# Reshaping a nanobody against an archaeal heavy-metal-associated domain

The target is a heavy-metal-associated domain-containing protein from Archaea, possibly just one domain of it: MVDRTYTMHIGGMTCDGCSGRVSSVLLSTPGIIEAKISHNSNSGVIVAHESFSSREIIKIIQSTGYEANEK

The starting binder is a nanobody: QVQLQESGGGLVQAGGSLRLSCAASGGSSSIRLAAWFRQAPGKAREFAAGINLINGRTDYEDSVKGRFTISRDNAKNTMYLQMNSLKPEDTAVYYCAADETLRRRIPTSESKYDYWGKGTQVTVSS

Predicted starting complex, target first:
């Protein structure tokens, strides 16, 4: 089983509560293993199973109301 | 930077109880995982208990399961370790540890925790 690391730009987060919610929503998705989301650097590092696509991760982040694109 | 400070250590007789506290400051709202590690004299530091600060899930080393309870008070940025039915083999320096990466499983490796307290001594006399 191979995990991949995805690095994202995430715009619009203003506090640790915002980034915490993004982390929580990501980790509620089967196949996502780790998330470190920082509002200070407008970024996220996500570890997920290799079968996951960047587009799927972007959609999940966007569902929380924030801008997202792969770096 | 996040700072962690332990308190509540001391000397207690076997069968007794202690409650350790770990207060977090300096950006503590970014912490997602927390844990207690312990190091007995001459031994490697080992995981004792951990908690996911977002959903409240916990995990315990087998030798403390049923005797130790980790808990949190997010409003006070403090976590606790309630230690009951203490044994002489529980004698160790207890360290609070924390990390900003949310993980599906609570890590038991010390390398997965970026922030550490200075430790508090717990001594259990027979």
């Amino acid at each position: 089983m191979v995990d991949r690391t995805y690095t994202m730009h995430i715009g619009g987060m203003t506090c640790d509560g915002c980034s915490g919610r993004v982390s929580s929503v990501l980790l509620s998705t089967p196949g996502i293993i780790e998330a470190k989301i920082s509002h200070n650097s407008n970024s996220g590092v996500i570890v997920a199973h290799e079968s996951f696509s960047s587009r799927e991760i972007i959609k999940i982040i966007q569902s929380t109301g924030y801008e997202a694109n792969e770096k | 930077q996040v700072q962690l400070q332990e308190s509540g250590g001391g000397l207690v007789q076997a069968g007794g109880s202690l409650r350790l506290s770990c207060a977090a400051s300096g950006g503590s709202s970014s912490i997602r995982l927390a844990a207690w590690f312990r190091q007995a004299p001459g031994k490697a530091r080992e995981f004792a208990a951990g908690i996911n600060l977002i959903n409240g899930r916990t995990d315990y080393e087998d030798s403390v399961k049923g005797r130790f309870t980790i808990s949190r008070d997010n409003a006070k940025n403090t976590m606790y370790l309630q230690m009951n039915s203490l044994k002489p083999e529980d004698t160790a320096v207890y360290y609070c540890a924390a990390d900003e990466t949310l993980r599906r499983r609570i890590p038991t490796s010390e390398s997965k925790y970026d922030y550490w307290g200075k430790g508090t001594q717990v001594t259990v006399s027979s």

The site spans a helical stretch of the target (Asp16 to Leu27), a loop (Thr29 to Ile32) and a strand (Ile33 to Lys36). The binder's CDR1 loop sits by the target's Asp16, while CDR3 runs along the strand. Numbering is sequential along each chain and follows no antibody scheme.

All structures and effects on binding here are computed, not measured. Each variant is built on, and compared with, the best design so far, called the reference. Changes always refer to binder residues.

## CDR3 along the target's strand

R105Y replaces a CDR3 arginine that has no steady contact with the target. Swapped into the reference, it leaves predicted binding about the same and is not kept. The tyrosine does hydrogen-bond to the target's Glu34, but a new contact need not bring a net gain.

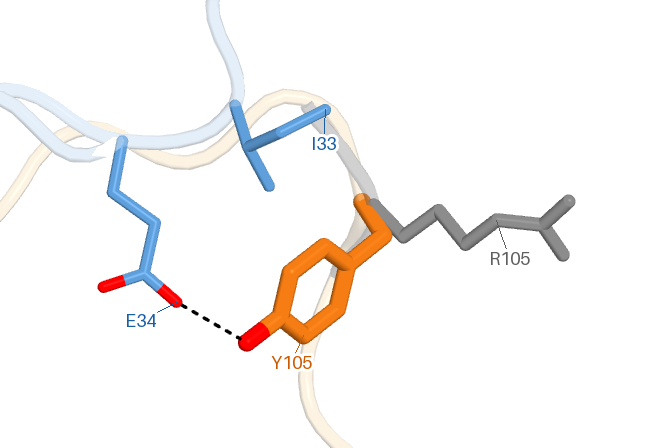
R105Y beside the target's Ile33 and Glu34, with the old side chain gray, the new one orange and target residues blue. In every panel, a dashed line is a polar contact in that particular model; the text counts only contacts that most of the models share.

R104N changes an arginine that hydrogen-bonds to the target's backbone at Leu27, Thr29 and Ile32, while its own backbone pairs with Ile33. Per the model, binding falls sharply, and no reliable pose emerges. Arginine can reach into a loop and donate to several carbonyl oxygens at once, which the shorter asparagine probably cannot.

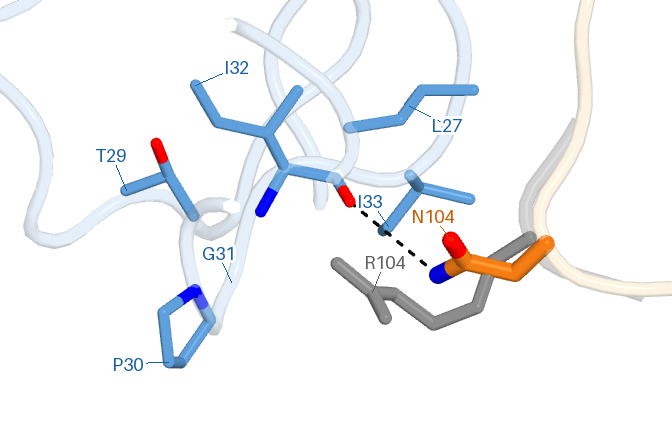
R104N with the target's Leu27 and Thr29 through Ile33.

Next door, R103V removes an arginine that lies against the target's Glu34 and forms a salt bridge with it. The predicted grip loosens greatly, leaving the binder's placement uncertain. Valine has neither the charge nor the length to serve as a likely partner for that glutamate.

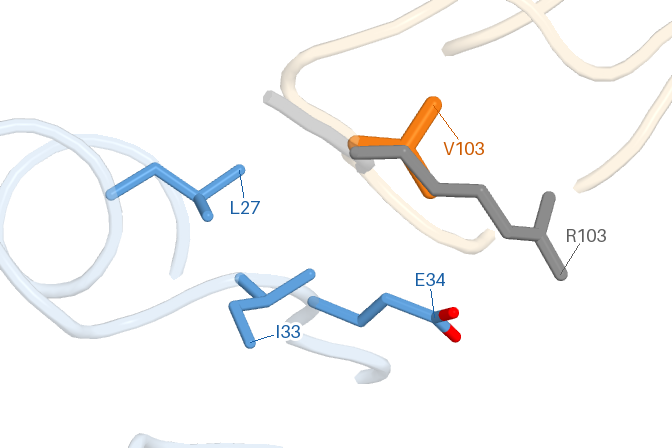
R103V near the target's Leu27, Ile33 and Glu34.

T101V/L102M/R104K alters Arg104 along with Thr101, which rests on the target's Lys36, and Leu102, which nestles against Ser23 and Leu27 and pairs backbones with Ala35. This variant is dropped, with far weaker predicted binding and no dependable pose. The changes look conservative, though lysine lacks arginine's broad hydrogen-bonding head. Their separate effects are unknown.

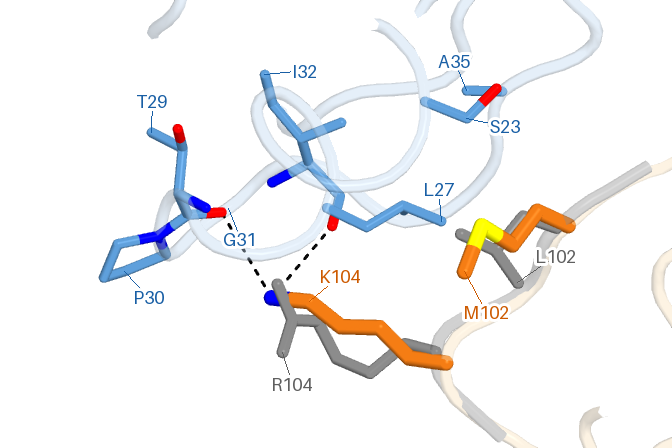
R104K and L102M among target residues including Ser23, Leu27, Ile32 and Ala35.

## The CDR loops around the target's helix

S28A changes a CDR1 serine with no lasting target contact. In the model it boosts binding, and the variant becomes the reference. Alanine makes no steady contact either, so the contacts do not explain the gain. An effect on the loop's shape is one possibility.

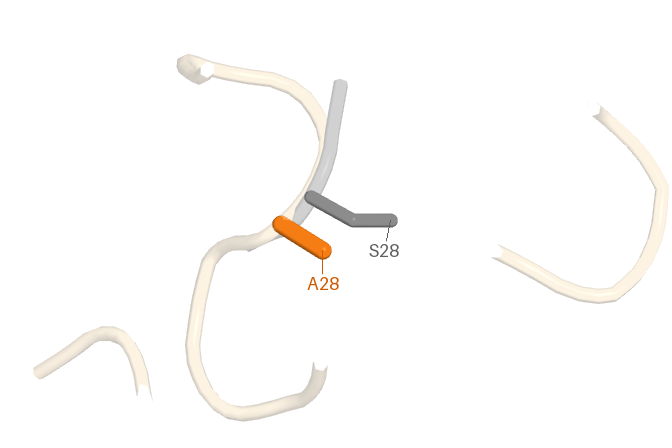
S28A, with no target residue close enough to draw.

L102Y puts an aromatic ring where leucine meets the target's Ser23 and Leu27. Predicted binding moves steeply downward, and the model cannot place the binder with confidence. The space beside the helix may fit leucine but be too tight for tyrosine.

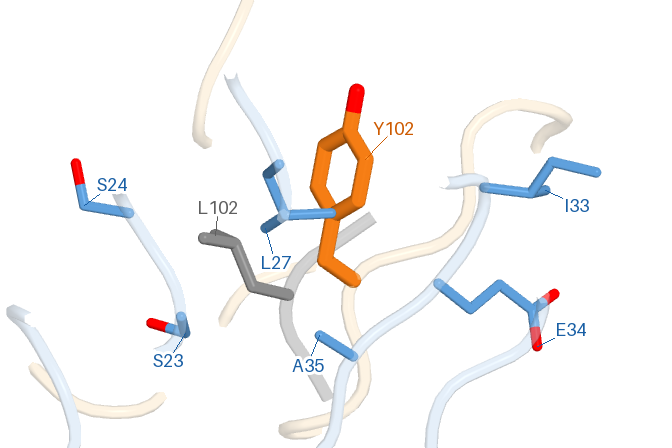
L102Y with the target's Ser23, Ser24, Leu27 and Ile33 through Ala35.

I54P/R103Q/R104S changes a CDR2 isoleucine that only grazes the target's Ser24, plus the arginines holding Glu34 and the loop. The modelled grip is much looser, with no trustworthy pose. Losing both arginines is a plausible cause, but proline's effect on CDR2 cannot be separated out.

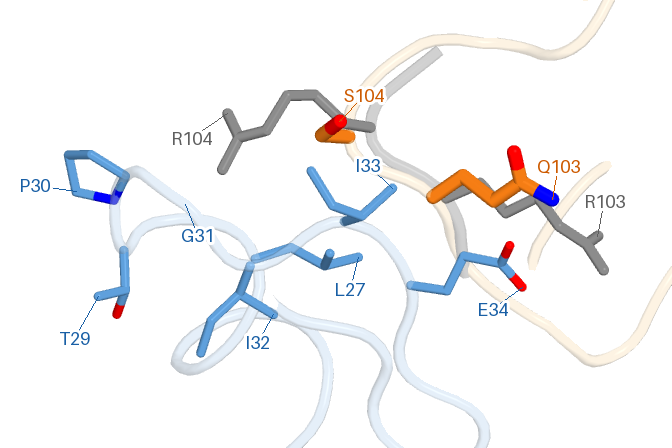
R104S and R103Q beside the target's Leu27 and Thr29 through Glu34.

S29D/R32G/E100D touches both ends of the site. Ser29 packs against and hydrogen-bonds to the target's Asp16, Arg32 bonds to Asp16's backbone and to Ser19, and Glu100 forms a salt bridge with Lys36. The variant is set aside: computed binding is far worse and the pose unresolved. Aspartate at 29 could repel Asp16, and glycine erases Arg32's side chain, but neither is tested alone here.

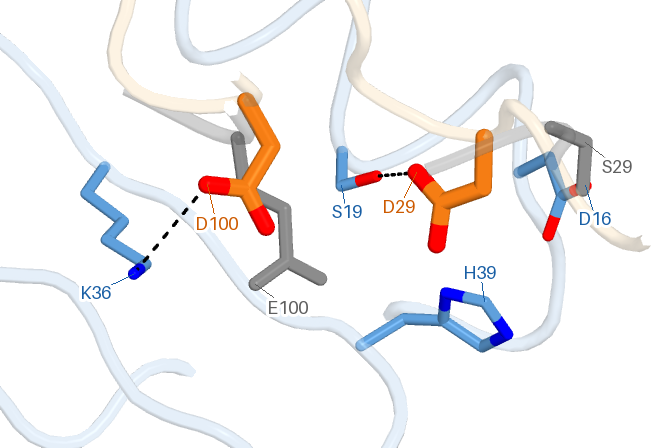
S29D and E100D with the target's Asp16, Ser19, Lys36 and His39.

I54M returns to the CDR2 isoleucine that brushes the target's Ser24. Introduced into the reference, it improves predicted binding and is carried forward alongside S28A. Methionine settles against the target's Gly20. Glycine leaves an open patch on a helix, which a long, flexible, nonpolar side chain seems well suited to cover.

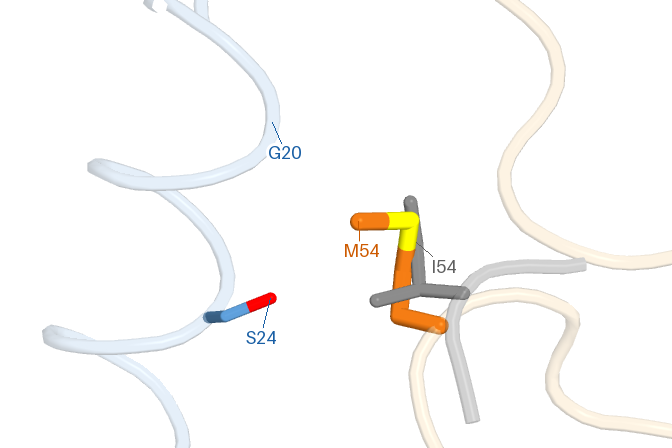
I54M near the target's Gly20 and Ser24.

S29N/S30D/L102F changes Ser29, bonded to the target's Asp16, Ser30, at the fringe of that same residue, and Leu102 against the helix. According to the model, binding drops a long way and no convincing pose remains. Phenylalanine may crowd the helix as tyrosine might, or the added negative charge may sit badly near Asp16.

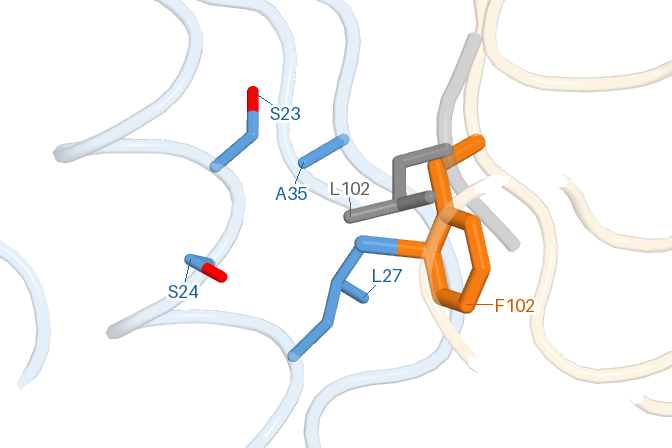
L102F with the target's Ser23, Ser24, Leu27 and Ala35.

R32N alters only the CDR1 arginine that bonds to the target's Ser19 and Asp16 backbone. The predicted hold weakens drastically, and the binder finds no well-defined position. Asparagine can donate hydrogen bonds too, so reach, and perhaps positive charge near an aspartate, appear to matter.

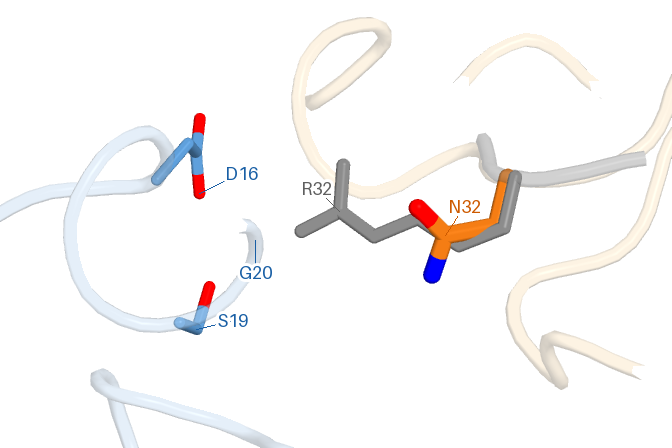
R32N beside the target's Asp16, Ser19 and Gly20.

## CDR3 at the target's loop and strand

E100W/L102K/R104V replaces Glu100, which by now only skims the target's Ala35 and Lys36, Leu102 on the helix, and Arg104, which now also packs against Ile33. This variant is discarded, predicted to bind far worse and lacking a credible pose. Lysine brings charge to a partly nonpolar spot, and valine's side chain cannot hydrogen-bond to the loop. Either could contribute, as could the bulky tryptophan.

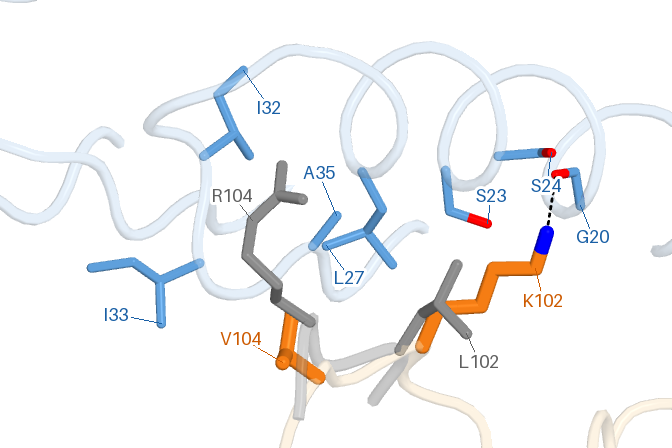
L102K and R104V among target residues including Ser23, Leu27, Ile32 and Ile33.

R104S, this time alone, shortens the arginine that reaches the target's loop. Placed in the reference, it impairs predicted binding, though less severely than R104N did earlier. Serine keeps the backbone pairing and packing with Ile33 but loses the bonds to Leu27, Thr29 and Ile32, suggesting that those side-chain bonds add strength of their own. The contacts leave open why serine retains a pose when asparagine, in an earlier reference, does not.

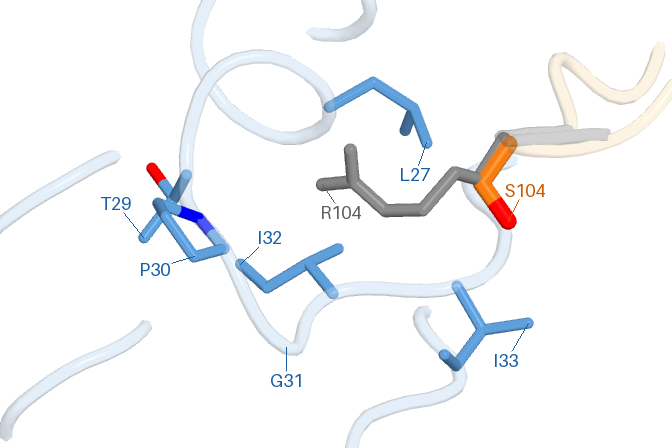
R104S with the target's Leu27 and Thr29 through Ile33.

T101S takes a methyl group from the threonine resting on the target's Lys36. Modelled binding moves far downward. Serine instead touches and hydrogen-bonds to Glu34, and the binder's Arg104 stops packing against Ile33. Threonine's branched shape may help seat CDR3 on the strand, a role the new bond apparently cannot replace.

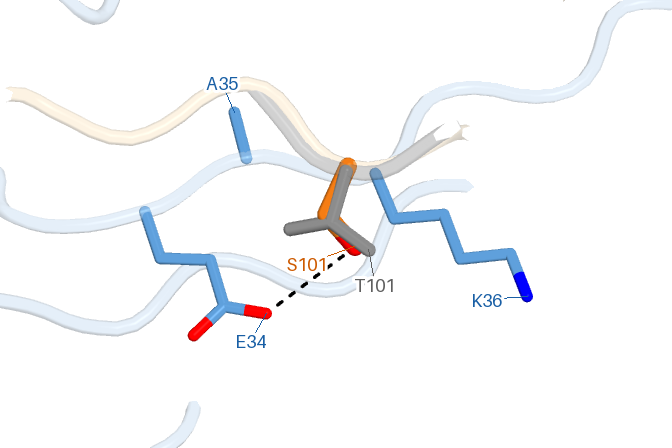
T101S beside the target's Glu34, Ala35 and Lys36.

R103H puts histidine in place of the arginine paired with the target's Glu34. The computed grip is greatly loosened. Histidine still lies against Glu34 but forms no salt bridge, and the binder's Lys112 picks one up without rescuing the result. As with valine, the likely shortfall is a long, positively charged side chain at this exact position.

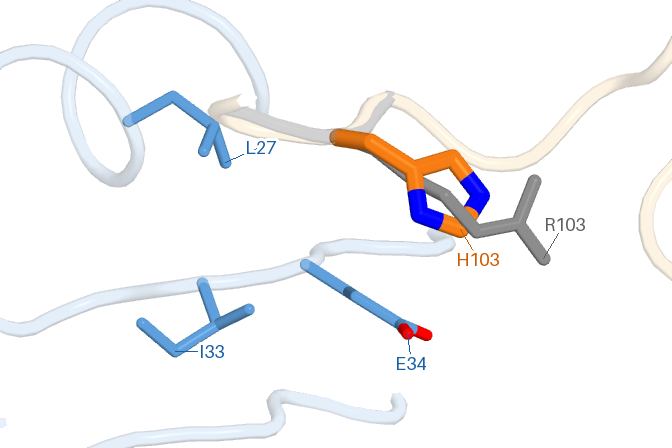
R103H near the target's Leu27, Ile33 and Glu34.

## CDR1 and CDR3 across the site

R32L/E100K/R103S changes Arg32 at the target's Asp16 and Ser19, Glu100 at the edge of Lys36, and Arg103 at Glu34. The variant is not kept, as predicted binding is much poorer and its pose indeterminate. That fits the single changes at 32 and 103, and says little about lysine at 100.

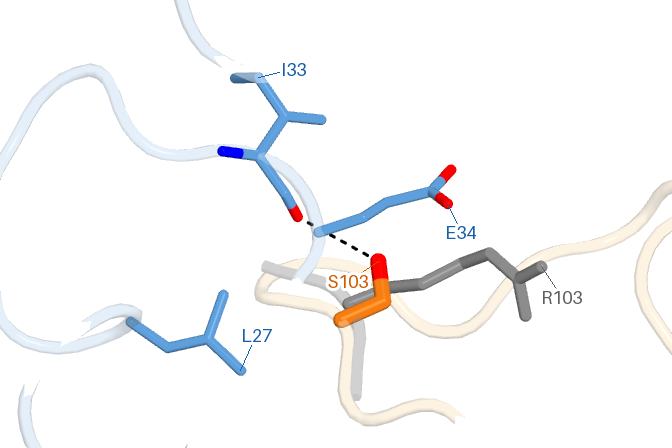
R103S with the target's Leu27, Ile33 and Glu34.

R32T/L102I/R104G replaces Arg32 and Leu102, both on the target's helix, and Arg104 at its loop. Together the changes severely impair predicted binding, and the model settles on no clear arrangement. With both arginines' side-chain bonds unavailable, this cannot tell us whether isoleucine could stand in for leucine.

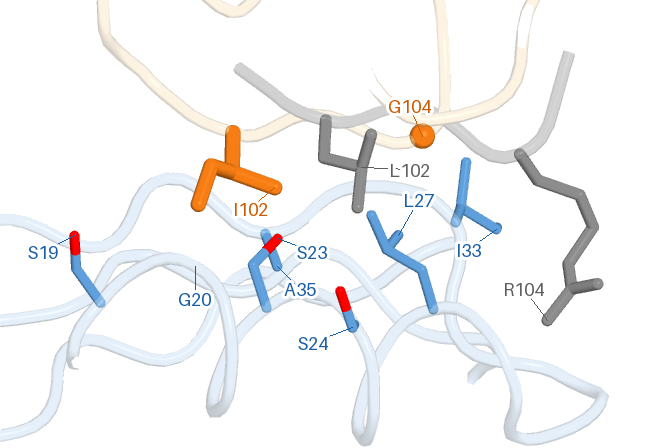
L102I and R104G among target residues including Ser23, Leu27, Ile33 and Ala35.

S30A/D99S/R105Y changes Ser30, which lightly touches the target's Asp16, and two CDR3 residues without steady contacts, Asp99 and Arg105. Per the model, binding moves upward, and all three changes enter the reference. Ala30 still just brushes Asp16 and Ser99 makes no steady contact, while Tyr105 hydrogen-bonds to Glu34 and now also packs against Ile33. That packing may help, but R105Y alone was neutral in the starting design, so no single change can take the credit.

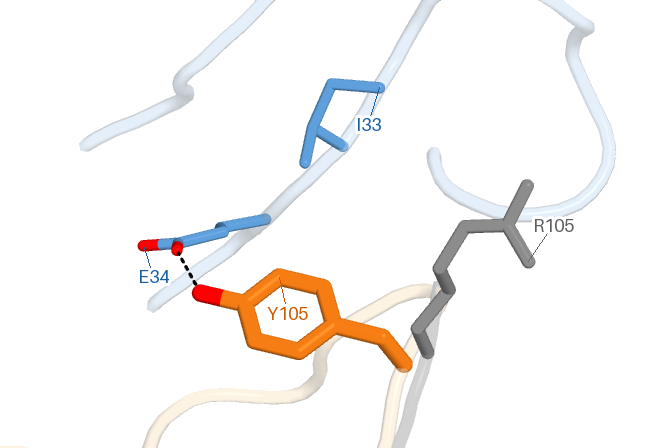
R105Y beside the target's Ile33 and Glu34.

L102N/R103G/Y105F alters Leu102 on the target's helix, Arg103 at Glu34, and Tyr105 at Ile33 and Glu34. The expected grip slackens dramatically, with no firm pose. Neither glycine nor phenylalanine offers a polar side chain to Glu34, and asparagine is a poor match for Leu27, so several losses may add up.

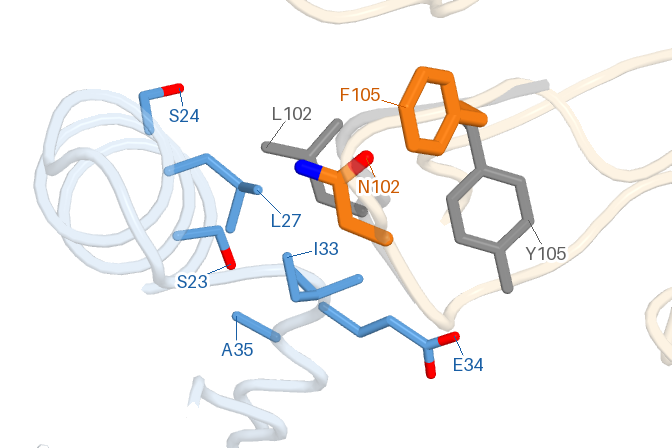
L102N and Y105F, laid onto the earlier design's pose, with target residues including Ser23, Leu27, Ile33 and Glu34.

## The whole interface

The best design carries S28A/S30A/I54M/D99S/R105Y. It has a confidently modelled interface and is predicted to bind far better than the start.

Its sequence is: QVQLQESGGGLVQAGGSLRLSCAASGGASAIRLAAWFRQAPGKAREFAAGINLMNGRTDYEDSVKGRFTISRDNAKNTMYLQMNSLKPEDTAVYYCAASETLRRYIPTSESKYDYWGKGTQVTVSS

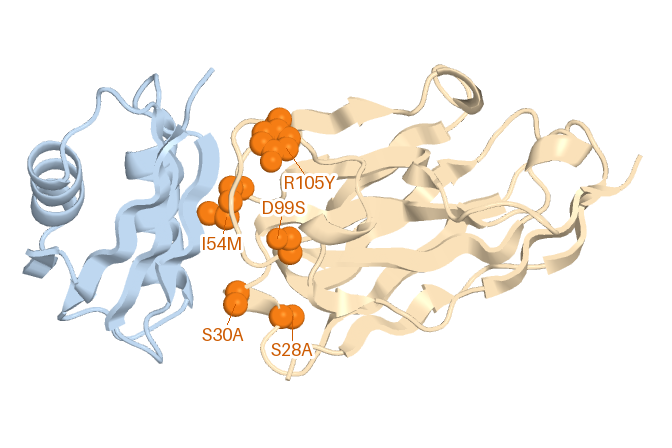
The final complex, with the target pale blue, the binder pale orange and side chains that differ from the start as orange spheres.

The predictions favor keeping the binder's CDR3 core intact. Position 101 prefers threonine against the target's Lys36. Position 102 suits leucine, packed against Ser23 and Leu27 with its backbone paired to Ala35. Position 103 calls for arginine's charge and reach toward Glu34, and position 104 for an arginine that can bond to the backbone of the target's loop.

In CDR1, they favor Arg32 reaching the target's Asp16 and Ser19. Ser29 also holds Asp16, though it is never changed alone. The predicted gains lie around these anchors: alanine at 28, a flexible methionine at 54 over the target's Gly20, and Tyr105 on Ile33 and Glu34 in combination with Ala30 and Ser99.

They argue against shortening the arginines at 32, 103 and 104, putting tyrosine at 102, or trimming Thr101 to serine. On this target, a new hydrogen bond or salt bridge nearby is not expected to make up for disturbing one of those anchors.